How does a small protein grip a surface made of exposed strand backbone, loops, oily side chains and scattered charges? Polar groups that give up water need new partners, and nonpolar groups need a close fit. That is the problem posed by this site on a DUF192 domain-containing protein from Myxococcota, and the starting answer is an 89-residue minibinder.

Target sequence: MASEAPPSAPPVAPGTCPKDPGGEGKLAHVRVGFPDARGTPSVDAELVTTSTQIERGLMYRMTMAEDAGMLFRLSERKEHTFWMHNTCLSLDMLFVEDDGLIVGVVERAAPLTDTIRSVGCPSKWVLEVNAGWARRHGVEPGQRLTIPSEARR

Starting binder: NKGKAKFRNYLEDIDDAIEFVIEIGKEALEDKNEEIMVEAFSMYQGVYEHLRDRGDIEKAEKLKREFKEILEKFPKSPVIELALIEISQ

Predicted starting complex, target first:
Amino acid sequence: MASEAPPSAPPVAPGTCPKDPGGEGKLAHVRVGFPDARGTPSVDAELVTTSTQIERGLMYRMTMAEDAGMLFRLSERKEHTFWMHNTCLSLDMLFVEDDGLIVGVVERAAPLTDTIRSVGCPSKWVLEVNAGWARRHGVEPGQRLTIPSEARR
Amino acid sequence: NKGKAKFRNYLEDIDDAIEFVIEIGKEALEDKNEEIMVEAFSMYQGVYEHLRDRGDIEKAEKLKREFKEILEKFPKSPVIELALIEISQ
């Protein structure tokens, strides 16, 4: 019995995404593995570590490759909050402890919404991927992902 | 400081989110920028609803009072009047 992914939110029409003000520099890429998930998938993630990079996140992006994502390295272990302000992709958000434990998943956050997303417990990392990615690969809280050593430096 | 709007995807914790919403509302008021005020009101609604859902009624009502005071000082227009009606419920 295959897991059925929920319908993706419709794409944002070209004229409704806020205009990118520019200024984003090139980001490092790291590979995040999912050894506990079906098929042991991995994500090619852009790594964001500075306040400016983290605050921008995936804002203004119109597309993202199927197995791409963004890995947020957060400075404190606490309950973090995100929203989808100026964010034109639909996303899954994986909240992760420093040792790789997935502590919560927000599925299919709708583009351009200001609803607060959090999972009620502390984390040190967040991985954002395309909406439905987590369900398609059987990723759920309690599994561990692998934070590569280059992401920790 | 040249009217730079600070929009961000990451809000830190809920207390930081509360402070951010009030900051944006005050900046919109100072600049008389209705478009930014409407965005700030949407952000306020998101934080308010989250606080209510978690049972933090004192923080929710404090946020509501503070944002309403900001909104009341803004020049009136049809969209601002609707926001005032909504926040007054």
């Amino acid at each position: 019995m295959a897991s059925e992914a929920p319908p993706s939110a419709p794409p944002v029409a070209p004229g409704t995404c806020p205009k990118d003000p520019g200024g984003e520099g090139k980001l490092a890429h790291v590979r995040v593995g999912f050894p506990d998930a079906r098929g042991t998938p991995s994500v090619d993630a852009e790594l964001v570590t500075t306040s400016t990079q983290i605050e921008r996140g995936l804002m203004y992006r119109m597309t993202m490759a199927e197995d791409a994502g963004m890995l947020f390295r957060l400075s404190e272990r606490k309950e973090h909050t995100f929203w989808m302000h100026n964010t034109c992709l639909s996303l899954d958000m994986l909240f992760v402890e420093d040792d790789g434990l997935i502590v919560g998943v927000v599925e299919r956050a709708a583009p351009l919404t200001d609803t607060i997303r959090s999972v009620g417990c502390p984390s040190k990392w967040v991985l954002e991927v395309n909406a439905g990615w987590a369900r398609r690969h059987g990723v759920e809280p309690g599994q561990r992902l692998t934070i590569p050593s280059e992401a920790r430096r | 400081n040249k009217g730079k709007a600070k929009f961000r995807n990451y809000l830190e914790d809920i207390d930081d989110a509360i402070e951010f919403v009030i900051e944006i509302g005050k900046e919109a008021l100072e600049d008389k920028n209705e478009e930014i005020m409407v965005e700030a009101f949407s952000m306020y609604q998101g934080v308010y609803e989250h606080l209510r859902d978690r049972g933090d009624i004192e923080k929710a009502e404090k946020l509501k009072r503070e944002f309403k005071e900001i909104l009341e000082k803004f020049p009136k227009s049809p969209v601002i009047e609707l926001a005032l009606i909504e926040i007054s419920q």

All structures and outcomes here are computed, and none is measured. Each trial is compared with the parent, the best design up to that point, and replacements are always in the binder.

Problem: What do the loop replacements L11A and D13N do?

Solution: Predicted binding is much weaker, and the model cannot place the binder reliably. In the parent, L11 rests on target T81 and W83 while pairing its backbone with T81, and D13 forms a salt bridge with target K78. Alanine offers less packing surface and asparagine has no charge, so either could be responsible.

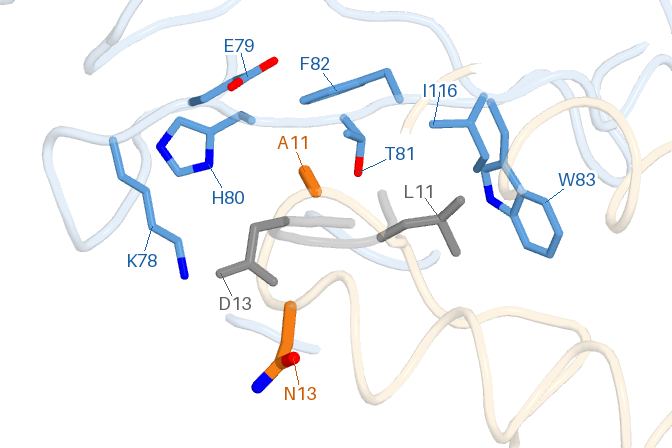
L11A and D13N near target K78, T81 and W83, with old side chains gray, new ones orange and target residues blue. Dashes in these pictures mark polar contacts in a single prediction; the discussion ignores those that don't recur across predictions.

Problem: How does E39G, in the second helix, fare?

Solution: It makes predicted binding much weaker, with no dependable pose. E39 only grazes target H85 and D114, so its contacts hardly explain this. Glycine may destabilize a helix that carries other interface residues.

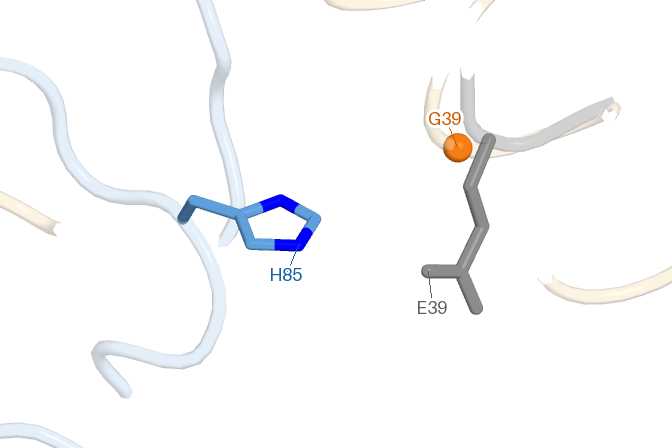
E39G beside target H85.

Problem: What happens with F7P and N9Q in the binder's N-terminal loop?

Solution: Predicted binding is stronger, and both replacements enter the parent. F7 lay against target H85, whereas P7 lies against M59. Q9 keeps the backbone hydrogen bonds to target E55 and W83. Its longer side chain exchanges hydrogen bonds with T87 and the W83 backbone for ones with E128 and the L58 backbone, and touches F82. Proline may also stiffen the loop, but the credit cannot be divided.

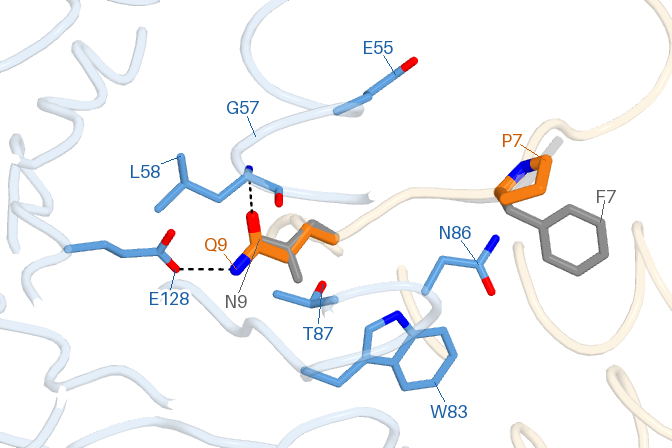
F7P and N9Q among target E55, L58, W83, T87 and E128.

Problem: What comes of R8K in the same loop?

Solution: Predicted binding becomes much weaker. K8 still leans on target E55 and keeps the backbone hydrogen bond to W83, but the salt bridge to E55 disappears. Further along, binder E12 loses its backbone bonds to target T81. Arginine's reach and broad charged tip may help seat the whole loop in a way that positive charge alone does not.

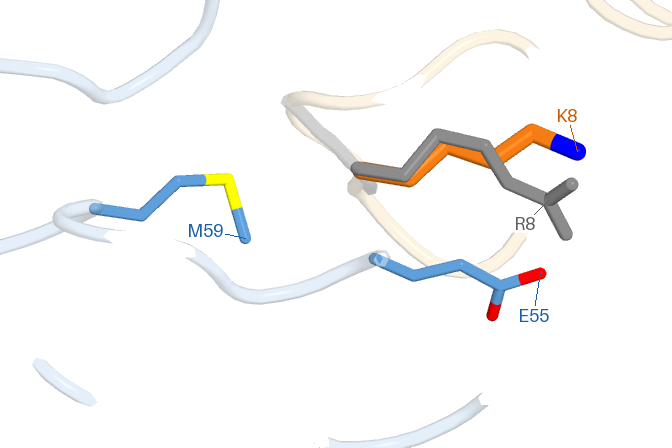
R8K with target E55 and M59.

Problem: How does the design respond to E12Q in the loop and F20W in the first helix?

Solution: The pair gives much weaker predicted binding and no trustworthy placement. In the parent, E12 bonds to target T81 through its backbone and sits near the like-charged E55, while F20 packs against target W83. Glutamine should ease that repulsion, and tryptophan might be too bulky, but neither effect is isolated.

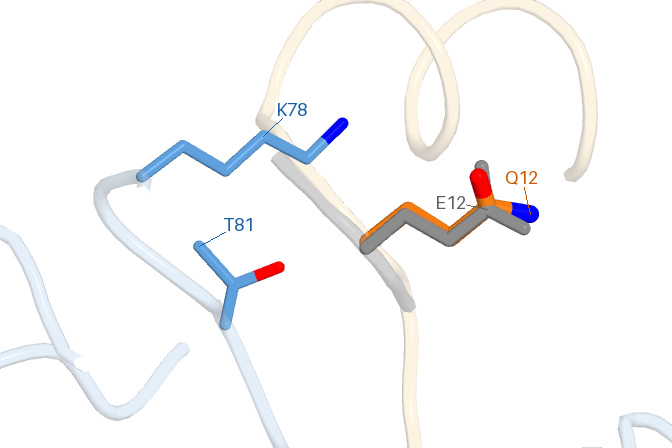
E12Q near target K78 and T81.

Problem: What is the effect of L63I, in the third helix?

Solution: Predicted binding is stronger, so I63 is carried forward. Neither residue makes lasting contact with the target, leaving the gain unexplained by the interface. A change in the binder's internal packing is one possibility.

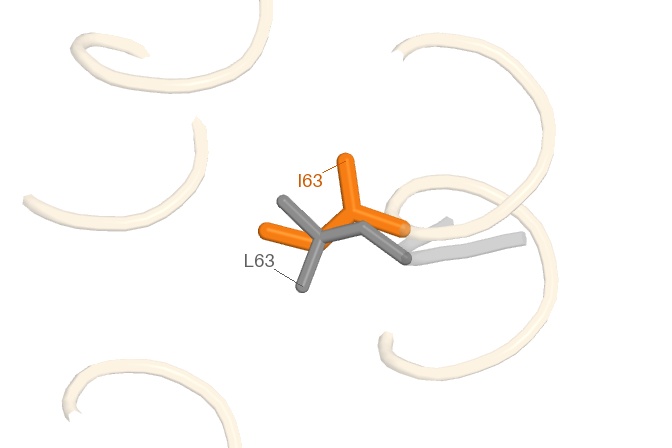
L63I, with no target residue close enough to be drawn.

Problem: What about E12A together with F20V?

Solution: Here predicted binding is much weaker. A12 retains the backbone bonds to target T81 and removes the like-charge encounter with E55, but V20 no longer holds contact with target W83. Losing the ring-to-ring packing is a plausible cause, although a cost from alanine cannot be excluded.

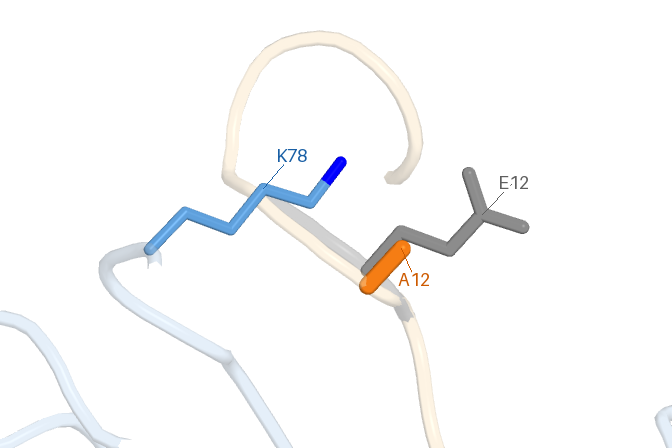
E12A near target K78.

Problem: How does the loop replacement Y10L turn out?

Solution: Much weaker binding is predicted, and the binder's position becomes uncertain. Y10 nestles among target I54, L74, H80 and F82 and hydrogen-bonds to H80. Leucine is oily but has neither the broad ring nor the hydroxyl, which suggests that this pocket needs more than hydrophobicity.

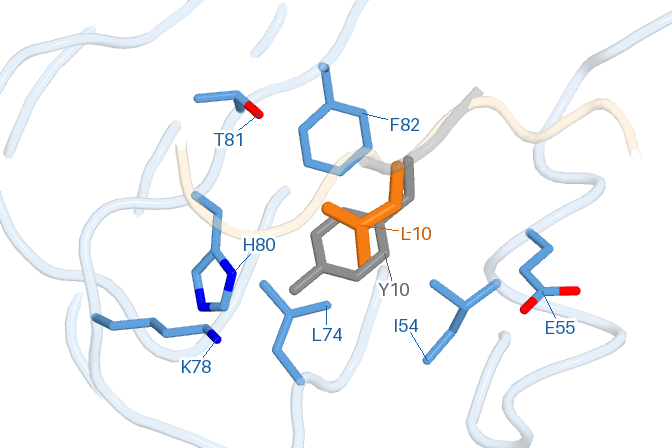
Y10L among target I54, L74, H80 and F82.

Problem: What does F20Y do?

Solution: It makes predicted binding stronger and joins the parent. Y20 packs against target W83 just as F20 did. No new hydrogen bond to the target appears, so the contacts do not reveal why the hydroxyl helps.

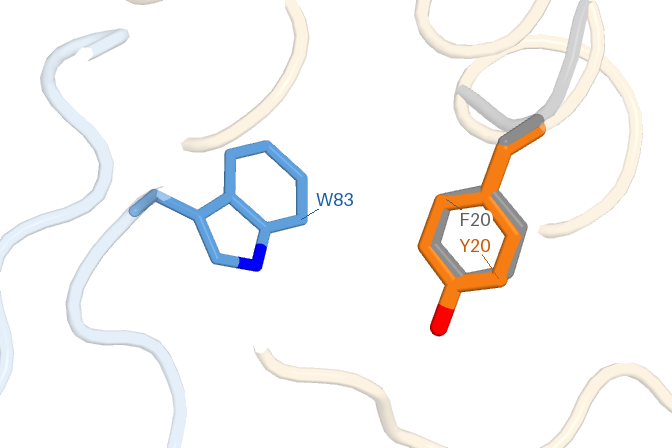
F20Y against target W83.

Problem: What follows from L11D in the loop and G46N in the second helix?

Solution: Predicted binding is much weaker, without a credible pose. Aspartate puts a charge where L11 covered target T81 and W83, which is probably costly. Asparagine adds bulk where G46 just skimmed target D114 and I116, and could contribute too.

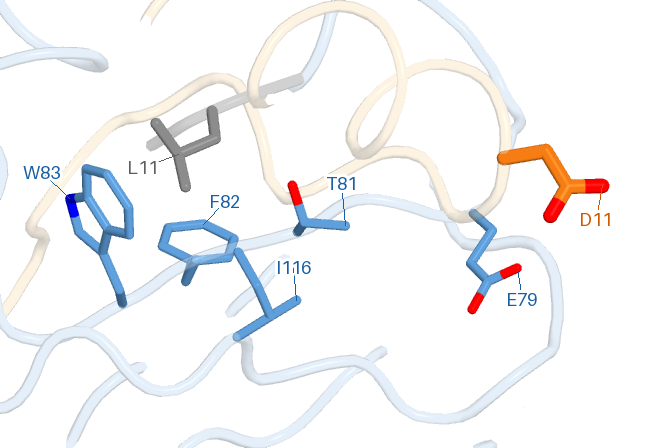
L11D laid onto the earlier design's pose, near target T81, F82 and W83.

Problem: How does R54N, in the second helix, compare with the parent?

Solution: Predicted binding is about the same, and the parent stands. R54 forms a salt bridge with target E79, while N54 has no persistent partner on the target. This bridge appears dispensable, perhaps because water competes well for both charges.

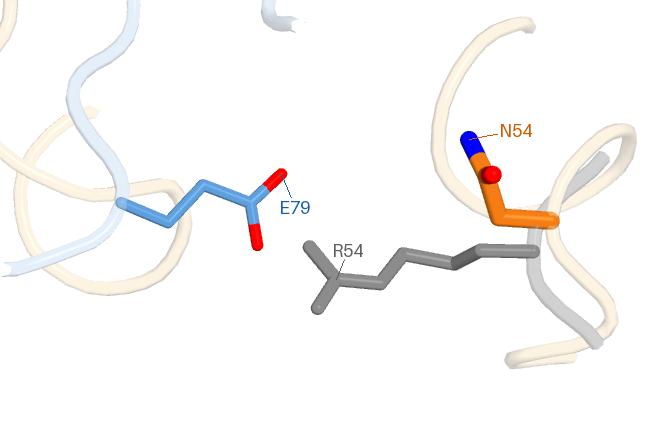
R54N near target E79.

Problem: What do R8V and Y20I do together?

Solution: They leave predicted binding much weaker and the pose unresolved. Valine cannot form the salt bridge that R8 makes with target E55, and isoleucine takes away the ring facing target W83. Both echo earlier losses, but their shares are unknown.

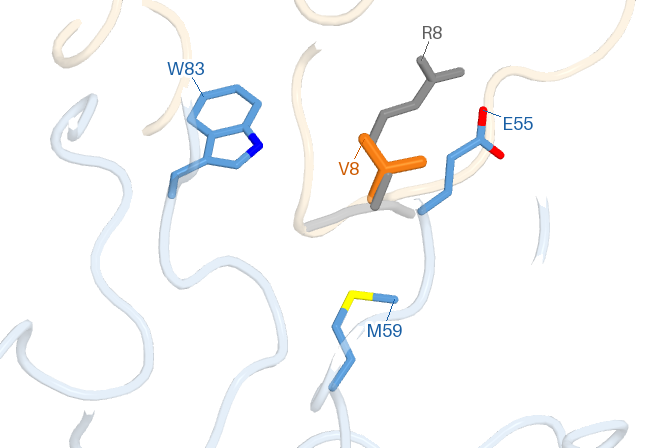
R8V with target E55, M59 and W83.

Problem: What happens with Q9M in the loop?

Solution: Predicted binding is essentially unchanged, so Q9 stays. Methionine preserves the backbone pairing with target E55 and W83. It gives up the side-chain hydrogen bonds to L58 and E128, but packs more widely, against R56 through M59, F82, T87 and E128. Packing seems to compensate for the lost polar bonds.

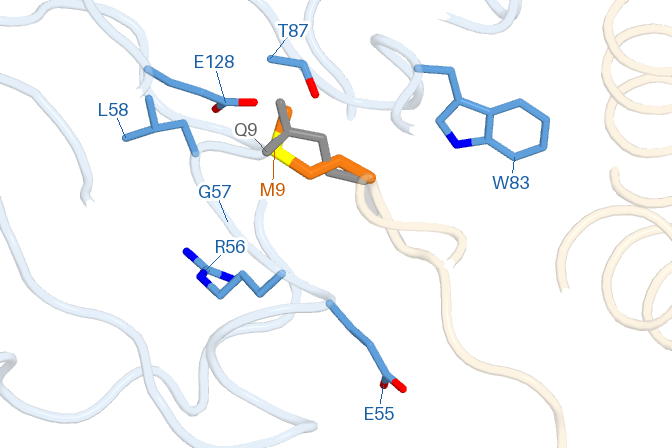
Q9M among target E55, R56, G57, L58, T87 and E128.

Problem: What comes of H50Y in the second helix and F74H in a later loop?

Solution: Stronger binding is predicted, and both are kept. H50 rested on target I116. The longer Y50 holds that contact, extends to S118 and hydrogen-bonds to E79. Binder position 74 has no lasting target contact before or after, so tyrosine is the likelier contributor, though it is not tried alone.

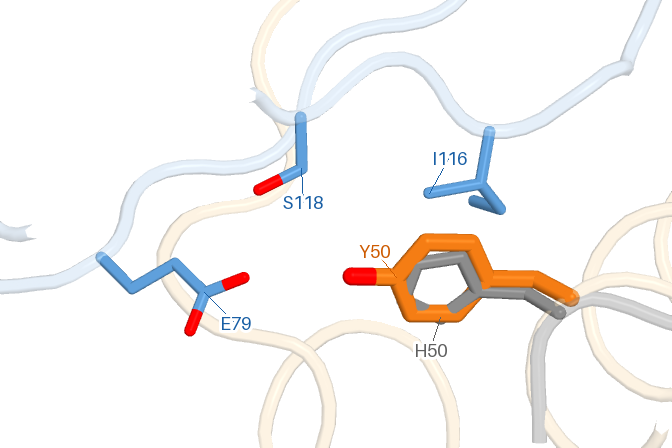
H50Y with target E79, I116 and S118.

Problem: How do the charge reversals R8E and R54E fare?

Solution: Predicted binding is much weaker, and no convincing pose emerges. The arginines paired with target E55 and E79, respectively, and glutamates would be expected to repel those partners. The earlier single replacements point toward position 8, but repulsion at binder position 54 could cost more than merely losing its bridge.

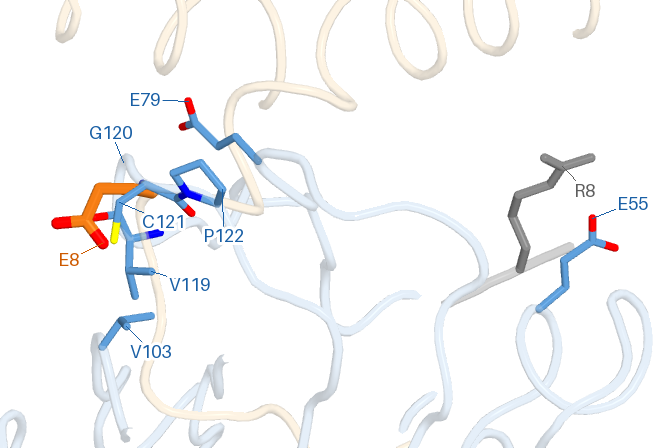
R8E laid onto the earlier design's pose, with target E55 and E79 among the residues drawn.

Problem: What is the effect of Q9H with G46S?

Solution: Predicted binding holds about level, and neither is adopted. H9 keeps the backbone pairing and the hydrogen bond to target E128. It loses the bond to L58, but gains bonds to T87 and the W83 backbone and touches F72. S46 bonds to the backbone of target D114, while binder S42 loses its bond to that residue. These exchanges may simply cancel.

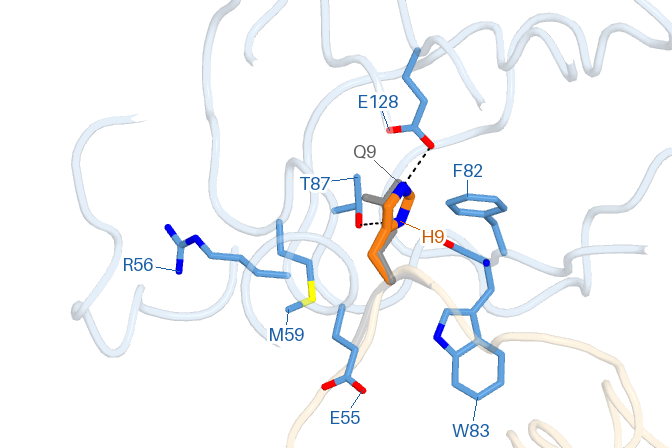
Q9H among target M59, F82, W83, T87 and E128.

The best design overall carries F7P, N9Q, F20Y, H50Y, L63I and F74H. Its predicted binding is much stronger than the starting binder's, and its interface is modelled with confidence.

Final binder: NKGKAKPRQYLEDIDDAIEYVIEIGKEALEDKNEEIMVEAFSMYQGVYEYLRDRGDIEKAEKIKREFKEILEKHPKSPVIELALIEISQ

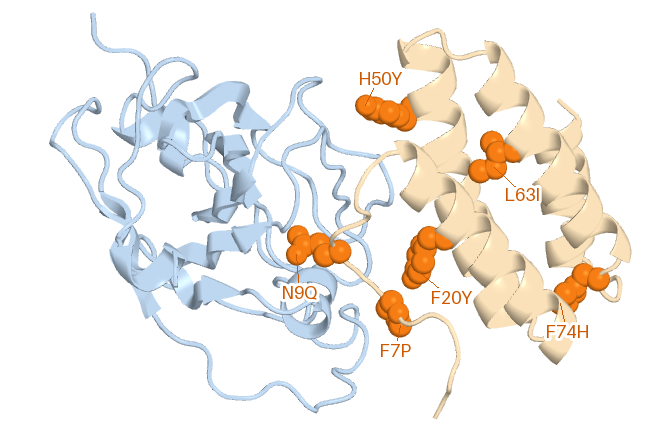
The whole final complex, with the target pale blue, the binder pale orange and side chains that differ from the start as orange spheres.

The predictions favor an extended binder loop, positions 8 to 12, whose backbone hydrogen-bonds to target E55, T81 and W83. Its clearest side-chain needs are arginine at 8, facing target E55, and tyrosine at 10, in the pocket by target H80 and F82. Leucine at 11 against target W83 and aspartate at 13 beside target K78 look worth keeping, though both are changed only in pairs. Position 9 is more forgiving, accepting glutamine, methionine or, alongside S46, histidine.

On the binder's helices, the predictions favor tyrosine at 20 against target W83, joined there by V21 and M43, and probably tyrosine at 50, spanning target I116, S118 and E79. Binder R54 appears optional, while isoleucine at 63 helps without a direct contact. The changes to avoid are lysine at 8, leucine at 10 and glycine at 39. Less certainly, the predictions also disfavor valine or glutamate at 8, a small or charged residue at 11, and valine, isoleucine or tryptophan at 20.